Biochemist: The target is a DUF6957 domain-containing protein. Its site is mostly helical, with some loop and strand residues, and our binder is a nanobody.

Target sequence: MSDIHEQVAELFRLDGARIPGFNGDEAKAEAEAILSCRGRRYCVVRDWIIVDVDVPADYRVALTEEGLEPFVLYAEDRVLHSGGTWRKRGYVRTTFSTSKPEPHVFRTRDMTFVLMGQGCRKTASLEVVMAIANRRLV

Starting nanobody: QLQLVESGGGLVQAGGSMRLSCAASRNVILYSIGWHRQAPGKQRELVAKINLFGTDEADSVKGRFTISRDNTKNTVYLQMNSLKVEDTAVYYCAARDLDGGKSYWGQGTQVTVSS

Backbone model:
Amino acid sequence: MSDIHEQVAELFRLDGARIPGFNGDEAKAEAEAILSCRGRRYCVVRDWIIVDVDVPADYRVALTEEGLEPFVLYAEDRVLHSGGTWRKRGYVRTTFSTSKPEPHVFRTRDMTFVLMGQGCRKTASLEVVMAIANRRLV
Amino acid sequence: QLQLVESGGGLVQAGGSMRLSCAASRNVILYSIGWHRQAPGKQRELVAKINLFGTDEADSVKGRFTISRDNTKNTVYLQMNSLKVEDTAVYYCAARDLDGGKSYWGQGTQVTVSS
Repeated sequence: MSDIHEQVAELFRLDGARIPGFNGDEAKAEAEAILSCRGRRYCVVRDWIIVDVDVPADYRVALTEEGLEPFVLYAEDRVLHSGGTWRKRGYVRTTFSTSKPEPHVFRTRDMTFVLMGQGCRKTASLEVVMAIANRRLV
Repeated sequence: QLQLVESGGGLVQAGGSMRLSCAASRNVILYSIGWHRQAPGKQRELVAKINLFGTDEADSVKGRFTISRDNTKNTVYLQMNSLKVEDTAVYYCAARDLDGGKSYWGQGTQVTVSS
């Protein structure tokens, strides 16, 4: 059994079964993001991983009460961002989604993501996801 | 927006016990919740934290302080036993939100341990 550091490293690898995302150039991806976000903030990403988070039953009930679903999105390449004047490349680590995964769209409370090109879909434990979130908060 | 309200602080004799409460406005199971303290002239330090996977207490309080959670009341407790003068501080309840990486802090409650 791998330790948490190894499990985190394995999760961020772009390996395993590939799935299609948005098929189009950056201009088309932004148009899709604007349409999908309904006036909210949006982001376009590449090299993305949708993570099905394996959560205990009582945690799932709590998520549902908050309008959340047990999925997170990780991406290594932030292509476009609707807000701010900063243009630094970066990676994305989201909070839990507000919906079940859609073909090329991932939704959180604050942001709608358009997922360009191929990505991966993986499963991870809540412990791994919380470890990743704790690193981000340090 | 998560709100945290501490209660239970006050004056206590050395060797005594006290329980702090932190009432949360949302389901506590979704957060990593901890108690921090700040003594005069010192940096704020983590005292104890609780999440779904367990609890952790700082070495300075291990064996004397216990953090616990009551999910039906959305309340986190810090049971403080064998109190020492050096435990005198303002104690803050804090939570971390996975939804945006935000931290939420209570107003703090004073604990004063007299000899």

Structural biologist: Everything said here about structures and binding comes from computation, not measurement. Numbering is sequential along each chain, rather than by an antibody scheme. Each variant is compared with the parent, the best design so far.

Biochemist: What does Ile29Lys do in CDR1?

Structural biologist: It is predicted to diminish binding. Isoleucine rests against target Asp58 and Tyr59, whereas the lysine variant has no reliable placement. Nonpolar contact may matter more here than a complementary charge.

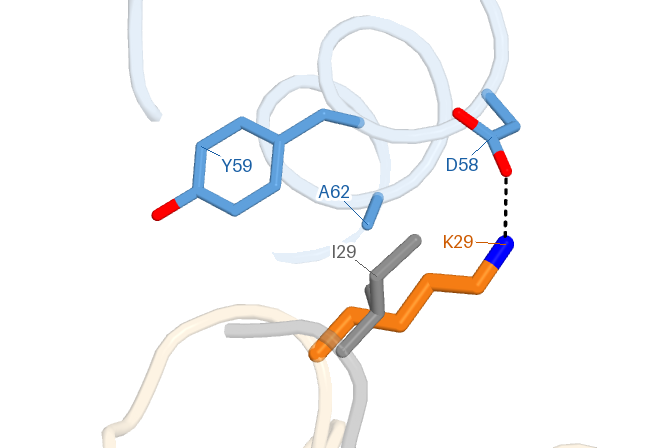
Ile29Lys, with the old side chain gray, the new one orange, and target Asp58, Tyr59 and Ala62 blue. In every panel, a dashed line is a polar contact in that particular model; some don't hold up in repeat predictions, and the text doesn't count them.

Biochemist: And Asn51Arg in CDR2, with Leu98Ile and Asp99Ile in CDR3?

Structural biologist: Predicted binding diminishes sharply. In the parent, Asn51 and Leu98 meet target Met130, and Asp99 meets target Thr95. The variant's position is uncertain, and no single edit can be blamed.

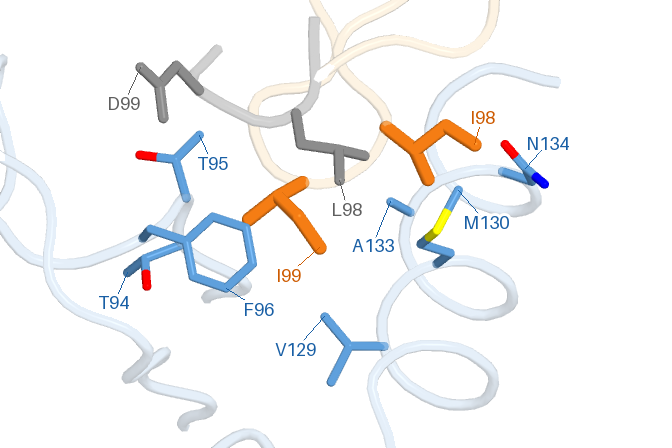
Asp99Ile and Leu98Ile, overlaid on the parent's pose, near target Thr95, Phe96 and Met130.

Biochemist: What about Arg26Asn, Asn51Ile and Leu98Glu?

Structural biologist: Together they are predicted to diminish binding greatly, and no dependable complex emerges. Removing Arg26's salt bridge to target Glu66 could contribute, as could placing a charge against the target's nonpolar Met130.

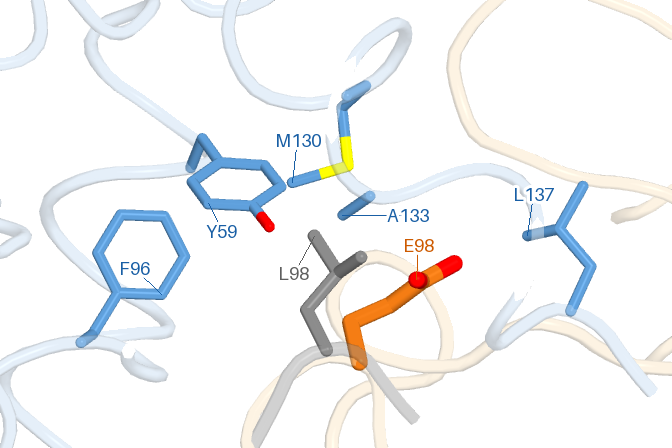
Leu98Glu with target Tyr59, Phe96 and Met130.

Biochemist: How do Leu30Arg, Leu98Gln and Gly100Glu fare?

Structural biologist: Modelled binding diminishes steeply, leaving the arrangement unclear. The parent's Leu30 nestles against target Tyr59, Ala62 and Leu63, while its Gly100 has no consistent partner. Making both leucines polar plausibly costs hydrophobic contact.

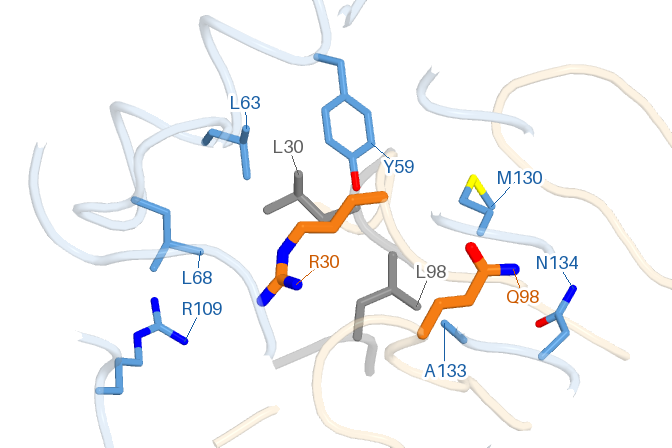
Leu30Arg and Leu98Gln, overlaid on the parent's pose, near target Tyr59, Leu63 and Met130.

Biochemist: What happens with Leu52Val in CDR2?

Structural biologist: It is predicted to boost binding greatly, and this variant becomes the parent. Leucine touches target Tyr59; valine keeps that contact and adds target Pro56, although binder Asn51 leaves target Met130. A shorter side chain, branched near the backbone, may fit more snugly.

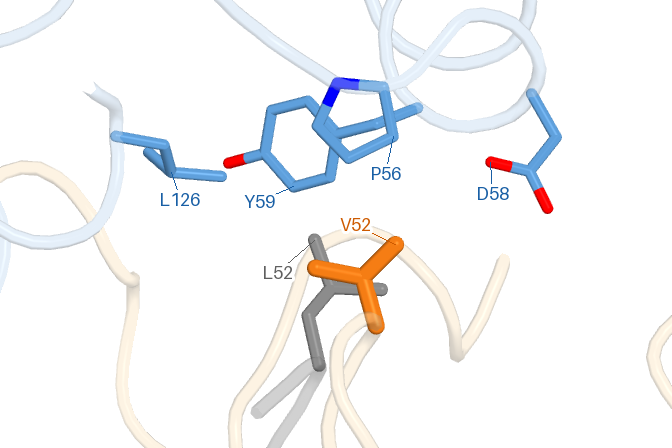
Leu52Val with target Pro56, Tyr59 and Leu126.

Biochemist: And Ile29Arg?

Structural biologist: Computed binding diminishes markedly. Arginine forms a salt bridge with target Asp58 but gives up isoleucine's packing against target Tyr59, and binder Asn27 loses target Ala62. As with lysine, charge seems a poor substitute for nonpolar surface.

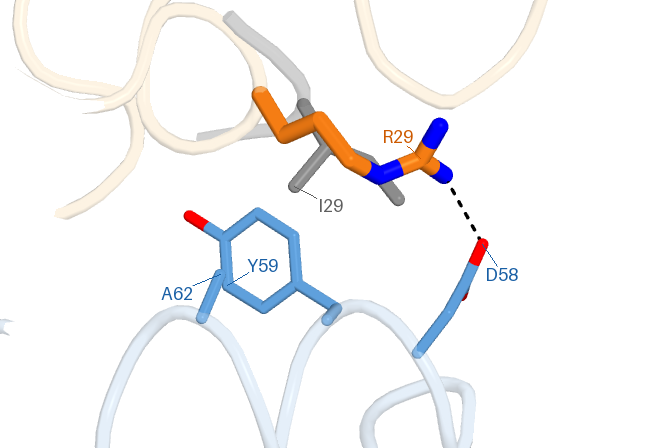
Ile29Arg beside target Asp58, Tyr59 and Ala62.

Biochemist: What does Gly101Met do in CDR3?

Structural biologist: Predicted binding is essentially unchanged, so the parent stays. Glycine grazes target Thr95, and methionine finds no lasting partner. Binder Asn51 and Leu98 gain contacts, but losses, including Asp99's hydrogen bond to the target's Phe96 backbone, may offset them.

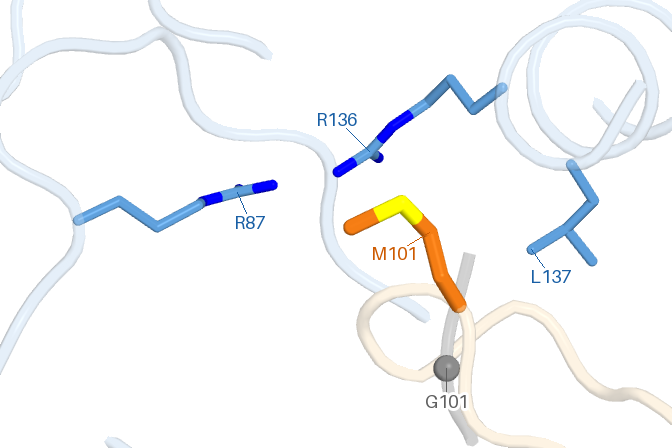
Gly101Met, with the parent overlaid on the new pose, near target Arg87, Arg136 and Leu137.

Biochemist: How about Leu30His?

Structural biologist: This edit is expected to diminish binding severely. Leucine lies against target Tyr59, Ala62, Leu63 and Glu66; with histidine, the nanobody cannot be placed reliably. A polar ring probably suits this helical patch poorly.

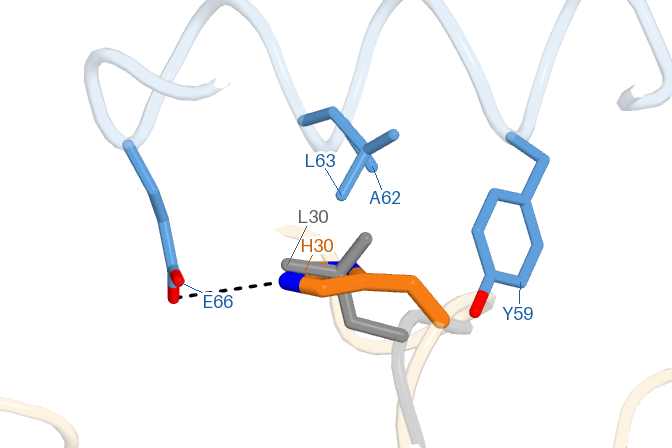
Leu30His with target Tyr59, Ala62, Leu63 and Glu66.

Biochemist: And Asn27Leu, Phe53Trp and Asp99Glu together?

Structural biologist: They greatly diminish predicted binding and yield no trustworthy arrangement. The parent's Phe53 sits among target Pro56, Leu126, Glu127 and Met130, where tryptophan may be too bulky. However, Asn27's contact with target Ala62 and Asp99's hydrogen bond are also at stake.

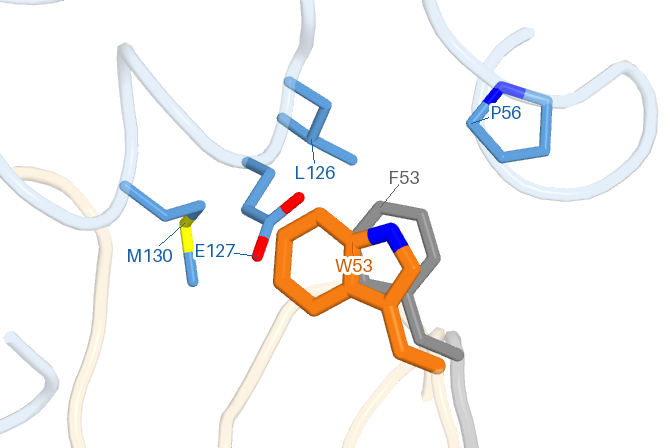
Phe53Trp among target Pro56, Leu126, Glu127 and Met130.

Biochemist: What comes of Leu30Met?

Structural biologist: Binding is predicted to diminish sharply. Methionine touches the same target residues as leucine, and binder Asn27 even gains hydrogen bonds to target Glu65 and Glu66. The contacts don't explain the drop.

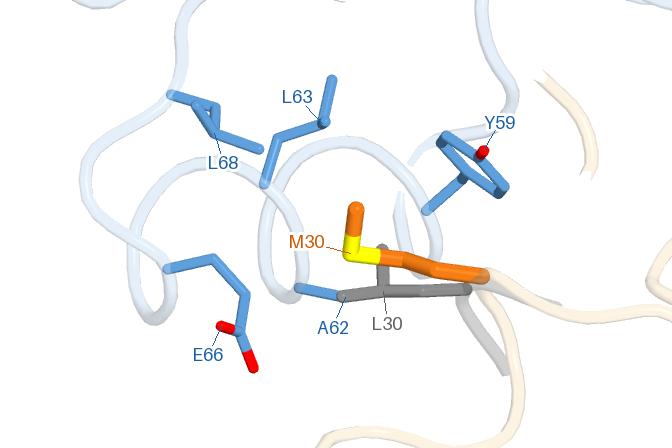
Leu30Met beside target Tyr59, Ala62, Leu63 and Glu66.

Biochemist: And Leu30Phe?

Structural biologist: It diminishes modelled binding. The ring keeps leucine's partners, but binder Asn27 loses target Ala62, binder Leu98 loses target Tyr59, and Asp99's hydrogen bond disappears. This patch seems to prefer leucine's shape, beyond mere hydrophobicity.

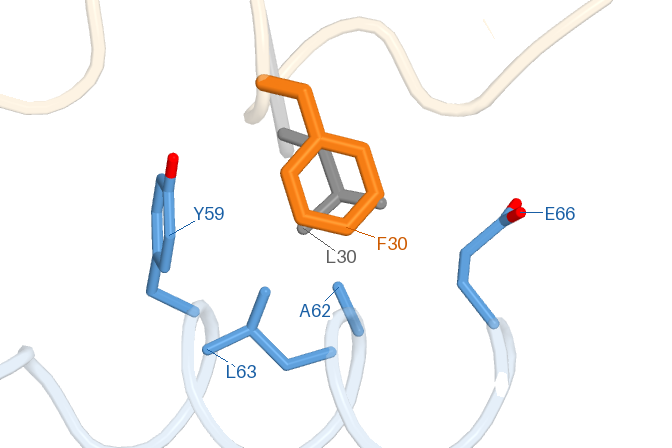
Leu30Phe with target Tyr59, Ala62, Leu63 and Glu66.

Biochemist: What about Leu98Pro?

Structural biologist: Predicted binding is greatly diminished. Leucine presses against target Tyr59, Leu126 and Met130, while proline only brushes the surface. It probably lacks the reach, and may also constrain the loop.

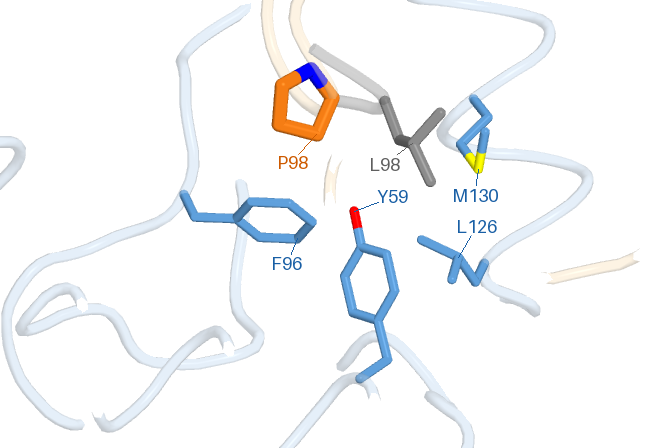
Leu98Pro near target Tyr59, Phe96, Leu126 and Met130.

Biochemist: How do Arg26Tyr, Leu30Met and Gly100Leu do?

Structural biologist: The combination is predicted to diminish binding heavily. Tyrosine, like arginine in the parent, only skims target Glu66, and methionine keeps leucine's partners. Binder Leu100 reaches target Thr95, but Leu98 loses target Tyr59. Leu30Met, damaging alone, could be enough to account for this.

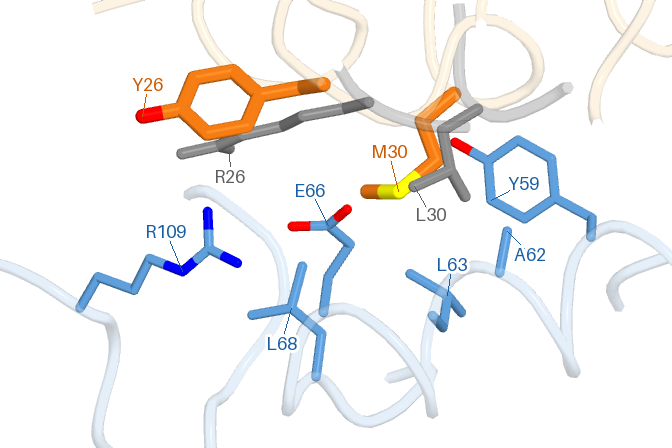
Leu30Met and Arg26Tyr with target Tyr59, Leu63, Glu66 and Arg109.

Biochemist: And Ile29Leu?

Structural biologist: That boosts predicted binding and is carried forward. Leucine retains target Asp58 and Tyr59 and adds Ala62, while binder Arg26 and Asn27 settle against target Glu66, Asn27 with a backbone hydrogen bond. Closer CDR1 seating may outweigh CDR3's lost contacts with target Tyr59 and Phe96.

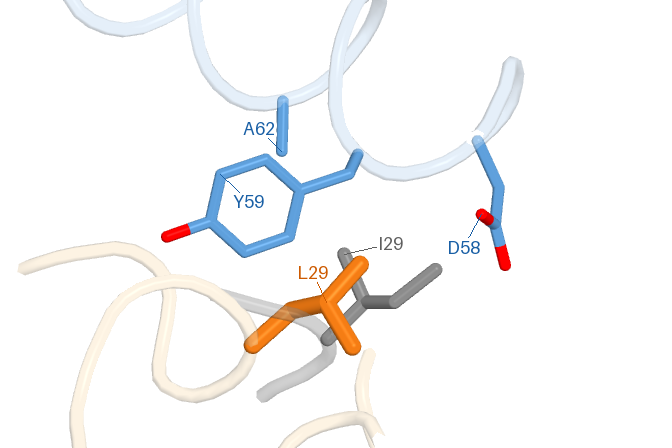
Ile29Leu beside target Asp58, Tyr59 and Ala62.

Biochemist: What does Val52Ile do?

Structural biologist: Computed binding stays about level, so valine remains. In this parent valine touches target Tyr59; isoleucine also reaches target Pro56 and Leu126, without evident benefit. Both branch at the beta carbon, which may be their advantage over leucine.

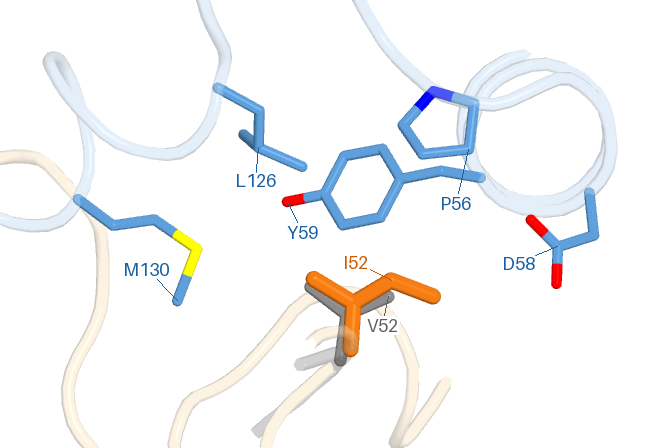
Val52Ile with target Pro56, Tyr59 and Leu126.

Biochemist: How about Arg26Tyr, Leu29His and Tyr31Ser?

Structural biologist: These are expected to diminish binding drastically, with no clear placement. They remove Arg26's salt bridge to target Glu66 and Leu29's aliphatic packing, either of which could matter. The parent's Tyr31 only grazes target Arg109, though its role isn't isolated.

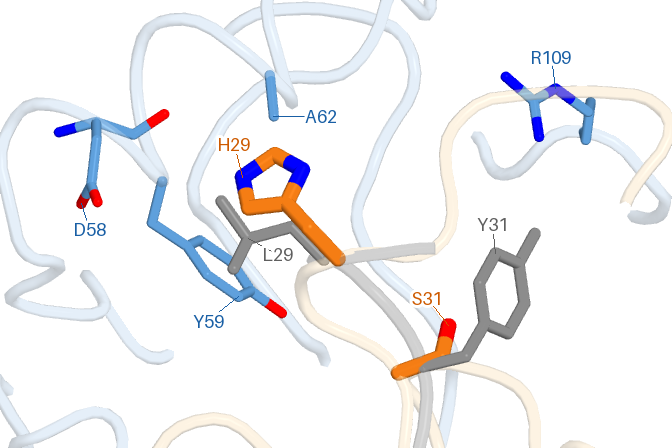
Leu29His and Tyr31Ser, overlaid on the parent's pose, near target Asp58, Tyr59, Ala62 and Arg109.

Biochemist: And Leu29Ile, Asp99Met and Gly100Glu?

Structural biologist: They are predicted to boost binding, and all are kept. Where aspartate touches target Thr94 and Thr95, methionine spans Thr95, Phe96, Val129 and Met130, a largely nonpolar patch. Binder position 100 trades a backbone hydrogen bond with target Arg136 for contact with target Thr95.

The nanobody shifts: its Val52 gains target Pro56 and Leu126, position 29 loses target Ala62, and its Asn27 and Leu30 leave target Glu66. Methionine's packing is a plausible contributor, but no variant separates it from the other edits.

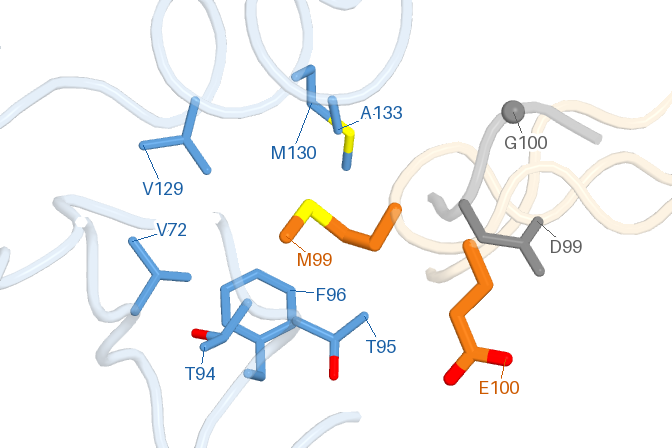
Asp99Met and Gly100Glu, with the parent overlaid on the new pose, near target Thr95, Phe96, Val129 and Met130.

Biochemist: Which design is best overall?

Structural biologist: That last variant. It differs from the start by Leu52Val, Asp99Met and Gly100Glu, which together greatly boost predicted binding, and its interface is modelled with confidence.

Final nanobody: QLQLVESGGGLVQAGGSMRLSCAASRNVILYSIGWHRQAPGKQRELVAKINVFGTDEADSVKGRFTISRDNTKNTVYLQMNSLKVEDTAVYYCAARDLMEGKSYWGQGTQVTVSS

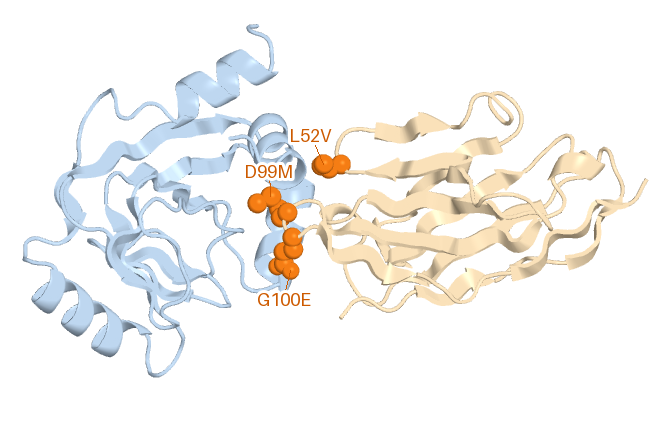
The final complex, with the target pale blue, the nanobody pale orange, and side chains that differ from the start as orange spheres.

Biochemist: So what does this target want from a binder?

Structural biologist: The predictions favor well-fitted nonpolar side chains around target Tyr59 and Met130. Facing Tyr59, the nanobody does best with leucine at 30, leucine or isoleucine at 29, and valine or isoleucine at 52. Facing Met130, it presents Phe53, Leu98 and Met99, the last favored in company with Glu100. Polar links complete the interface: binder Arg26, Asn27 and Arg96 pair with target Glu66, Glu65 and Asn134, respectively.

The predictions argue against positive charge at binder position 29, proline at 98, and replacing Leu30, even with methionine or phenylalanine. An extra salt bridge or hydrogen bond seems not to be worth a poorer nonpolar fit.